# Substitutions in a minibinder against a TipAS domain protein

The target is a TipAS antibiotic-recognition domain-containing protein from Campylobacterales.

Target sequence: MKTNEYIDSCKIALKKEQEKSLLETNNWSHVNKEEVHKNWNLLYAKIAEELDTLNPLDTKAQDFISEHYKIVSVFYKPSKEAYIGMSLFYKEDEGMKTFHKSFHIKMLDFLEEAISIYAYKNL

Starting binder sequence: SEYEEKLERLFRTDPKKAYEYAEARFDRLAKRRGPGSGPKSSSLARLRMLLFFLYDAVYGAKSTEAALAAVRSFIRALRALE

Every structure and outcome here is a computed prediction, and no binding was measured.

## Glycine in place of Ser41, alanine in place of Ser42, isoleucine in place of Leu44

Engineered into the starting binder, these substitutions roughly preserve predicted binding. Loop position 41 gives up its hydrogen bond to target Glu19, suggesting that bond is dispensable. Ala42 still rests against target Lys15, and Ile44 grazes target Leu22 as leucine did. The starting binder remains the working design.

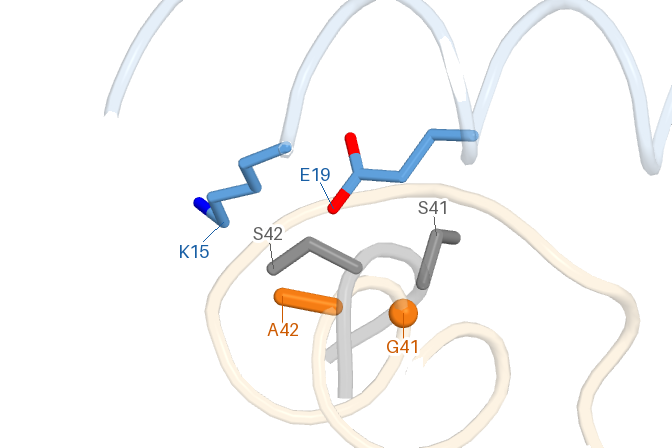
Gly41 and Ala42 near target Lys15 and Glu19, with old side chains gray, new ones orange and target residues blue. Here and below, any dashes link polar atoms that lie close in one sampled model; the description keeps to bonds found in a majority of the models.

## Tryptophan in place of Phe52, serine in place of Ala69

This mutant is predicted to bind more weakly than the working design, and cannot be placed reliably. Phe52, in helix 3, nestles among target Trp28, Val31, Lys33 and Phe75, where tryptophan may be too large. Changing Ala69, against target Thr98, could also contribute.

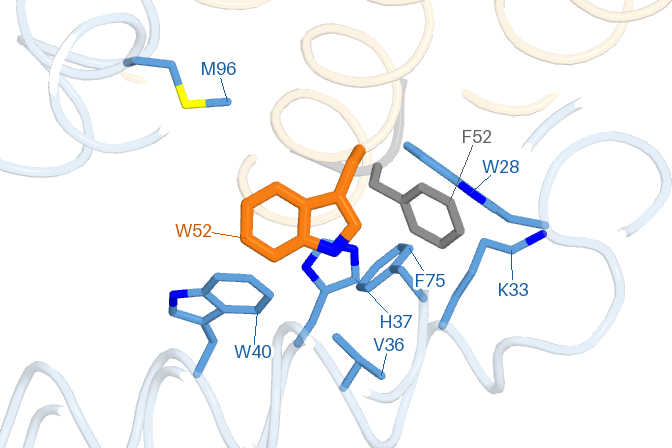
Tryptophan in place of Phe52, with target Trp28, Lys33 and Phe75.

## Aspartate in place of Ser41, glutamate in place of Phe53

The computed outcome is negative for binding, and the complex's arrangement is uncertain. Glutamate would bury a charge where Phe53 meets target Trp40, Met96 and Phe99, while aspartate would face the like-charged target Glu19. Either could be costly.

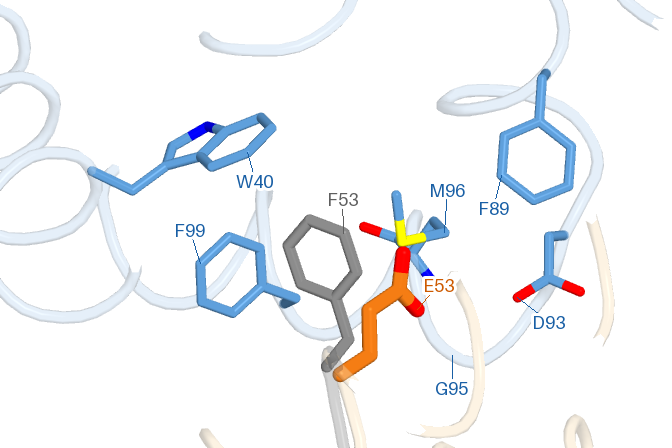
Glutamate in place of Phe53, overlaid on the earlier pose beside target Trp40, Met96 and Phe99.

## Glycine in place of Ser41, asparagine in place of Asp56

Set against the working design, this mutant shows superior predicted binding and replaces it. In helix 3, Asn56 keeps the hydrogen bond to target Asn41, adds one to target His37 and reaches target Phe99. A neutral amide may suit this partly aromatic site, although Gly41, which lets go of target Glu19, could share the credit.

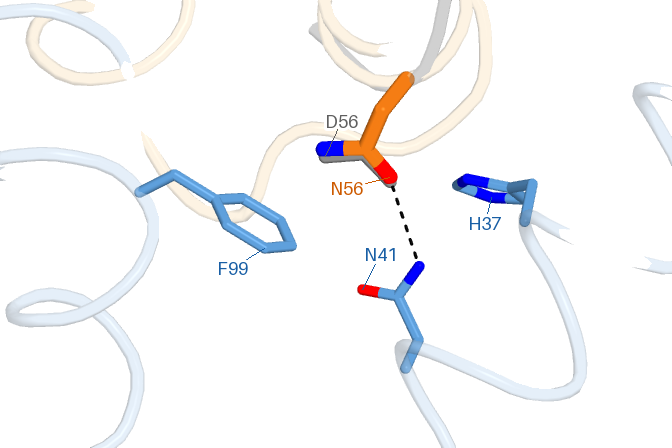
Asparagine in place of Asp56, with target His37, Asn41 and Phe99.

## Alanine in place of Gly36, valine in place of Leu44

Built into the working design, this pair loosens predicted binding. The shorter valine loses leucine's contact with target Leu22, and loop position 36 no longer brushes target Glu19. Binder Met49 and Leu50 also lose contacts, hinting that helix 3 shifts.

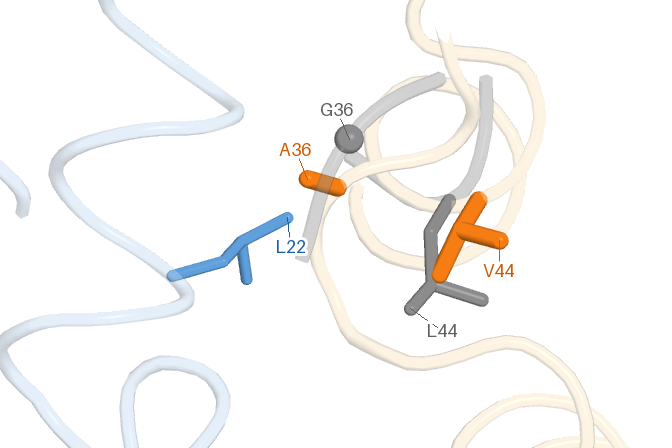
The Val44 and Ala36 substitutions, with target Leu22.

## Glycine in place of Ala18, proline in place of Ser37

This mutant is expected to bind more strongly, and both substitutions are carried forward. The contacts do not explain why: position 18, in helix 2, has no lasting contact with the target, and Pro37 touches target Glu19 less than serine did. Proline might stiffen the loop.

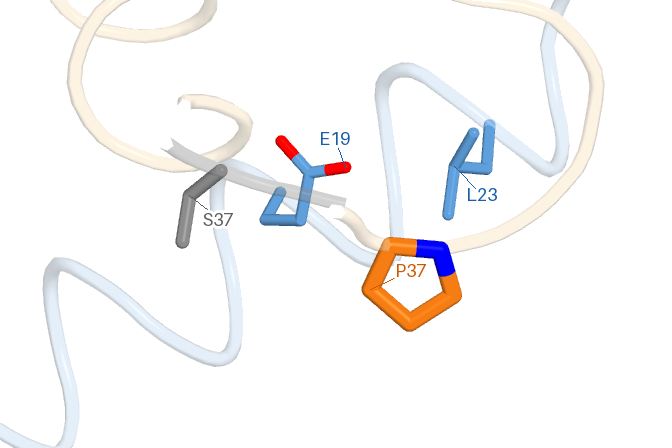
Proline in place of Ser37 near target Glu19 and Leu23, with the old binder overlaid on the new pose.

## Phenylalanine in place of Arg33, glutamate in place of Asn56

The modelled result is strongly negative for binding. Position 33 stays off the interface, and Glu56 keeps the hydrogen bonds to target His37 and Asn41, so local contacts explain little. Restoring a charge beside target Phe99 may be costly, and binder Ala45 also leaves target Gln18.

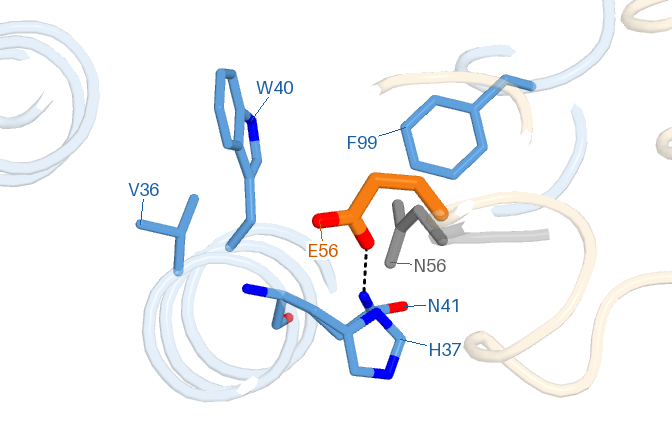
Glutamate in place of Asn56, with target His37, Asn41 and Phe99.

## Lysine in place of Gly41, asparagine in place of Ser42, glutamine in place of Met49

Compared with the working design, predicted binding is far inferior, and no dependable pose emerges. Glutamine puts a polar group where Met49 lies against target Trp28, while the loop gains bulk near target Lys15 and Glu19. These effects cannot be separated.

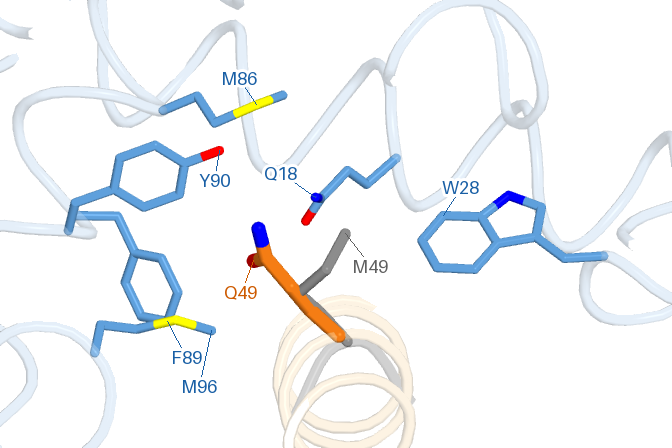
Glutamine in place of Met49, with target Trp28, Phe89 and Met96.

## Tyrosine in place of Gly41

Introduced alone, this substitution greatly loosens predicted binding and leaves the binder's placement uncertain. Gly41 only skims target Glu19, so there is little contact to lose. More likely, the loop cannot accommodate a large ring here.

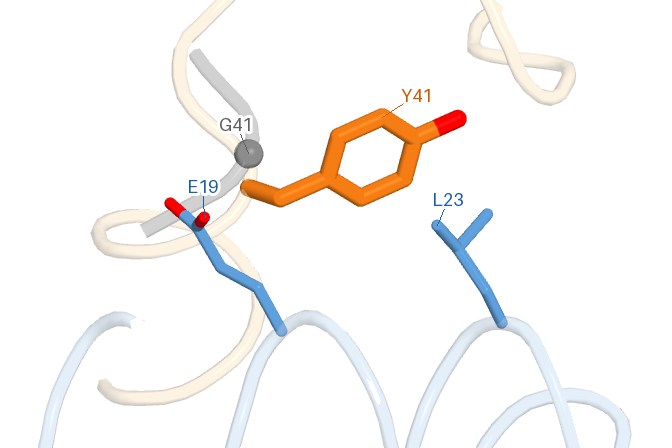
Tyrosine in place of Gly41, with target Glu19 and Leu23.

## Leucine in place of Ala70

This mutant is predicted to bind far more strongly and becomes the working design. From helix 4, Ala70 scarcely reaches target Gly95, whereas leucine settles against target Gly95, Met96 and Phe99, apparently filling vacant hydrophobic space. Binder Phe52 also picks up target His37. With only one substitution, the credit belongs to leucine.

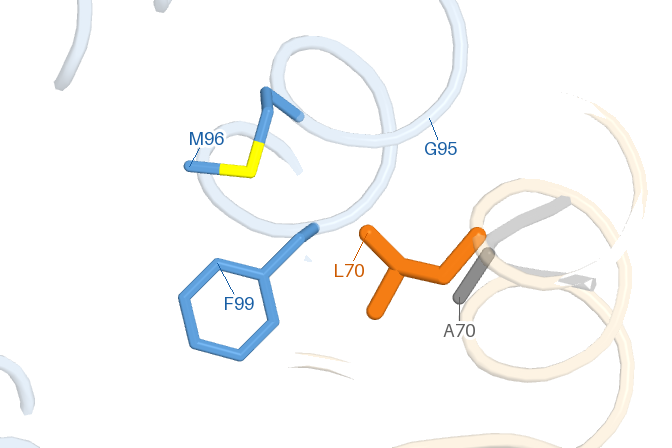
Leucine in place of Ala70, with target Gly95, Met96 and Phe99.

## Glutamate in place of Lys40, asparagine in place of Ala45

The computed effect on binding is negative. In helix 3, Asn45 gains a hydrogen bond to target Gln18 but trades alanine's contact with target Leu22 for one with target Glu19. A new polar bond may not repay lost nonpolar packing. Loop position 40 makes no stable contact, though its charge reversal could matter.

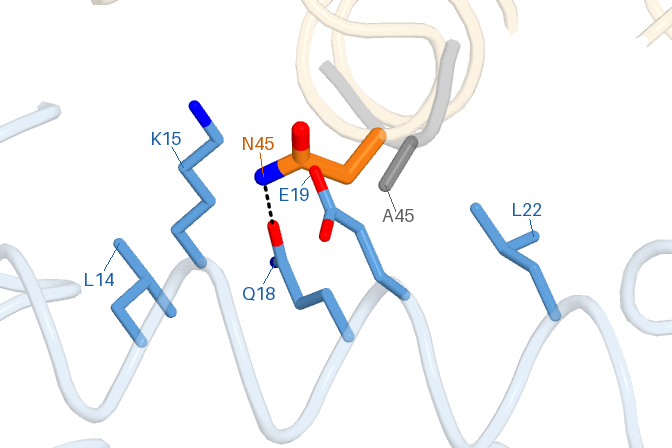
Asparagine in place of Ala45, with target Gln18, Glu19 and Leu22.

## Tyrosine in place of Pro39, histidine in place of Ser73

Beside the working design, this mutant has far inferior predicted binding and no trustworthy pose. Ser73, in helix 4, hydrogen-bonds to target Asp93 and the backbone of target Gly95, a close fit that histidine probably cannot copy. Removing Pro39 may also reshape the loop.

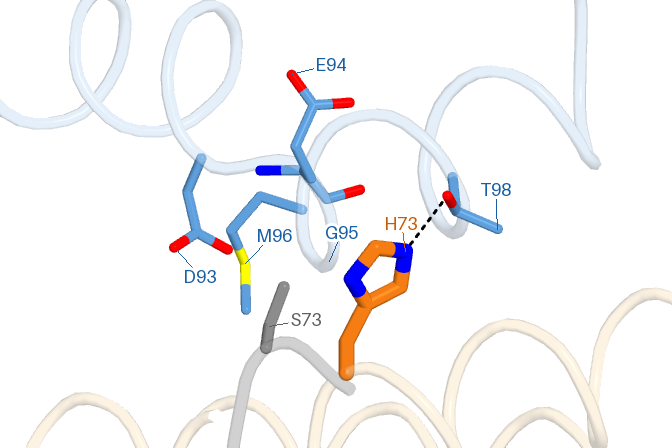
Histidine in place of Ser73, with target Asp93 and Gly95.

## Glutamate in place of Asp27, alanine in place of Pro35, arginine in place of Leu70

Added to the working design, these substitutions sharply loosen modelled binding. Arg70 loses target Met96 and brings charge to a nonpolar patch, a plausible penalty. Ala35 also retains little of proline's contact with target Leu23, while Glu27 merely brushes target Asn27.

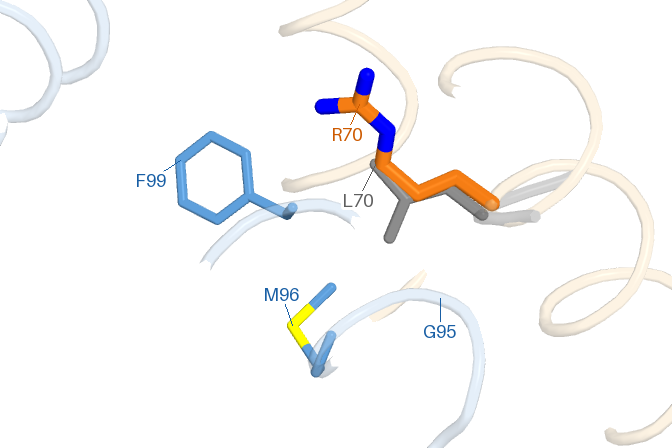
Arginine in place of Leu70, with target Gly95, Met96 and Phe99.

## Methionine in place of Arg48, glutamate in place of Asn56, valine in place of Lys62

This mutant is expected to bind far more weakly. Met48 lacks arginine's hydrogen bond to the backbone of target Asn27, and Val62 exchanges target Ser102 and Phe103 for target Phe99. Glu56 gains a hydrogen bond to target His37, but its charge may again be unwelcome.

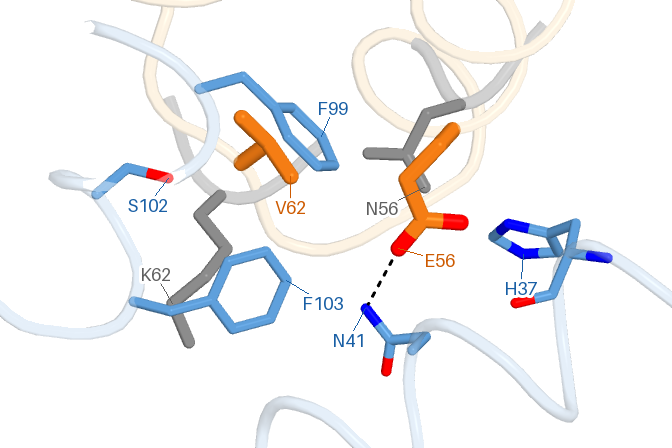
The Glu56 and Val62 substitutions, with target His37, Asn41, Phe99 and Phe103.

## Glycine in place of Lys40, lysine in place of Arg48, tyrosine in place of Leu70

The prediction is strongly negative for binding. Lys48 stays against target Leu22 and Trp28 but drops the bond to target Asn27, and position 40 remains off the interface. Tyr70 keeps leucine's partners, yet its bulk may displace neighbors, since binder Leu50, Tyr59 and Lys62 all lose contacts.

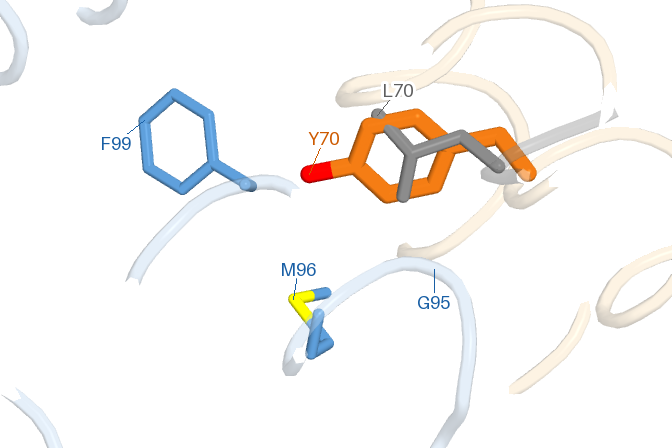
Tyrosine in place of Leu70, with target Gly95, Met96 and Phe99.

## Leucine in place of Pro35, alanine in place of Ser42, valine in place of Ala66

Set against the working design, this mutant has superior computed binding, and all three substitutions are kept. Pro35 rests on target Leu23 alone, while leucine also spans target Leu22, Asn26 and Asn27. In helix 4, Val66 meets target Phe99, where alanine only grazed target Thr98 and Ser102. Position 42 has no lasting contact either way. Broader nonpolar packing probably helps, though no substitution is isolated.

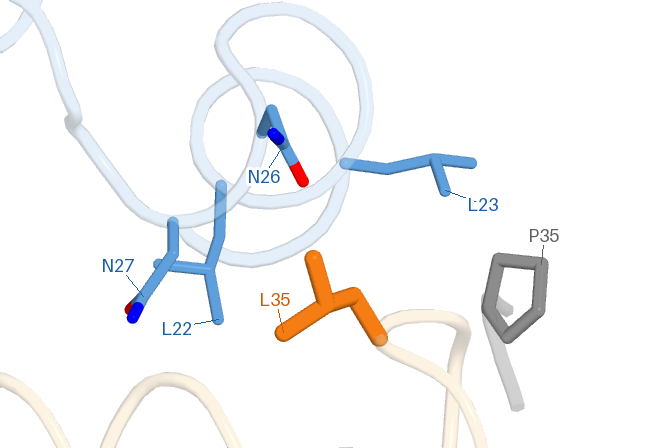
Leucine in place of Pro35, with target Leu22, Leu23, Asn26 and Asn27.

## Serine in place of Gly60, arginine in place of Lys62, alanine in place of Glu65

Engineered together, these substitutions loosen predicted binding. Ser60 adds a hydrogen bond to target Asn41, and Ala65 just reaches target Thr98. Arg62 keeps lysine's bond to target Ser102, but both it and binder Ala57 lose target Phe99, which may outweigh the gains.

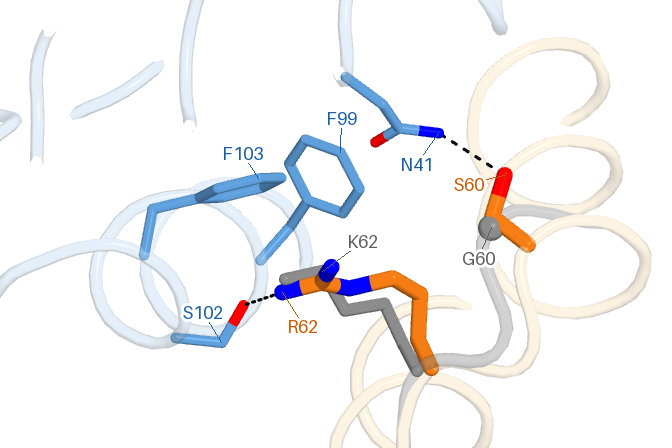
The Arg62 and Ser60 substitutions, with target Asn41, Phe99, Ser102 and Phe103.

## Phenylalanine in place of Arg48, glutamate in place of Arg76

This mutant is modelled as binding more weakly. Phe48 retains target Trp28 but gives up target Leu22 and the hydrogen bond to target Asn27. Glu76 loses arginine's light touch on target Glu94 and Gly95, possibly through charge repulsion.

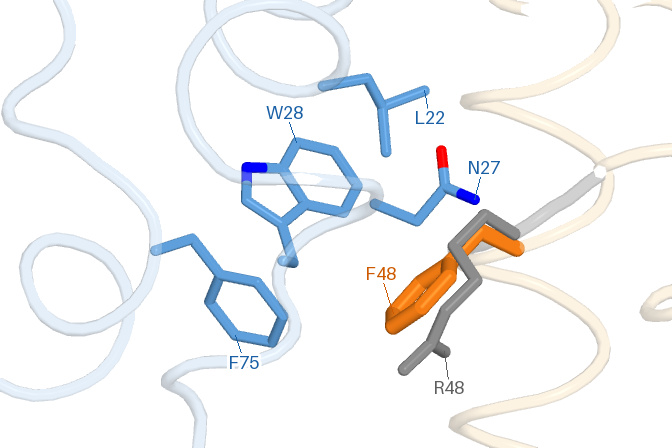
Phenylalanine in place of Arg48, with target Leu22, Asn27 and Trp28.

## What this target wants from a binder

The best design carries Gly18, Leu35, Pro37, Gly41, Ala42, Asn56, Val66 and Leu70. Its predicted binding is far better than the starting binder's, and its interface is modelled with confidence.

Final sequence: SEYEEKLERLFRTDPKKGYEYAEARFDRLAKRRGLGPGPKGASLARLRMLLFFLYNAVYGAKSTEVALALVRSFIRALRALE

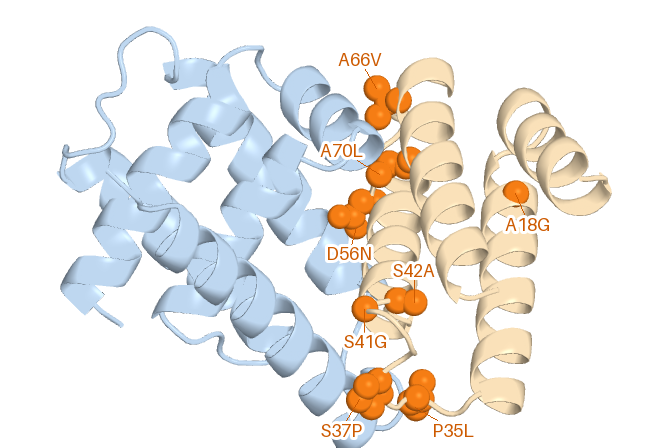
The final complex, with the target pale blue, the binder pale orange and substituted side chains as orange spheres.

The predictions favor a hydrophobic center on helix 3, with Met49 against target Trp28, Phe52 against target Trp40 and Phe75, and Phe53 against target Trp40, Met96 and Phe99. Medium-sized aliphatic side chains extend the interface. Leu70 has the clearest support, while Leu35 and Val66 are supported only as part of a group.

Around that center, they favor Arg48 bonding to target Asn27, Lys62 bonding to target Ser102, and a small Ser73 bonding to target Asp93. Neutral asparagine appears preferable at position 56, where it ends up against target His37 and Phe99 without its earlier hydrogen bonds.

They argue against bulk at position 41 and, less certainly because those substitutions come in combinations, against acids at 53 or 56, larger side chains at 52 or 73, and arginine or tyrosine at 70. They also discourage gaining a hydrogen bond at the expense of existing packing.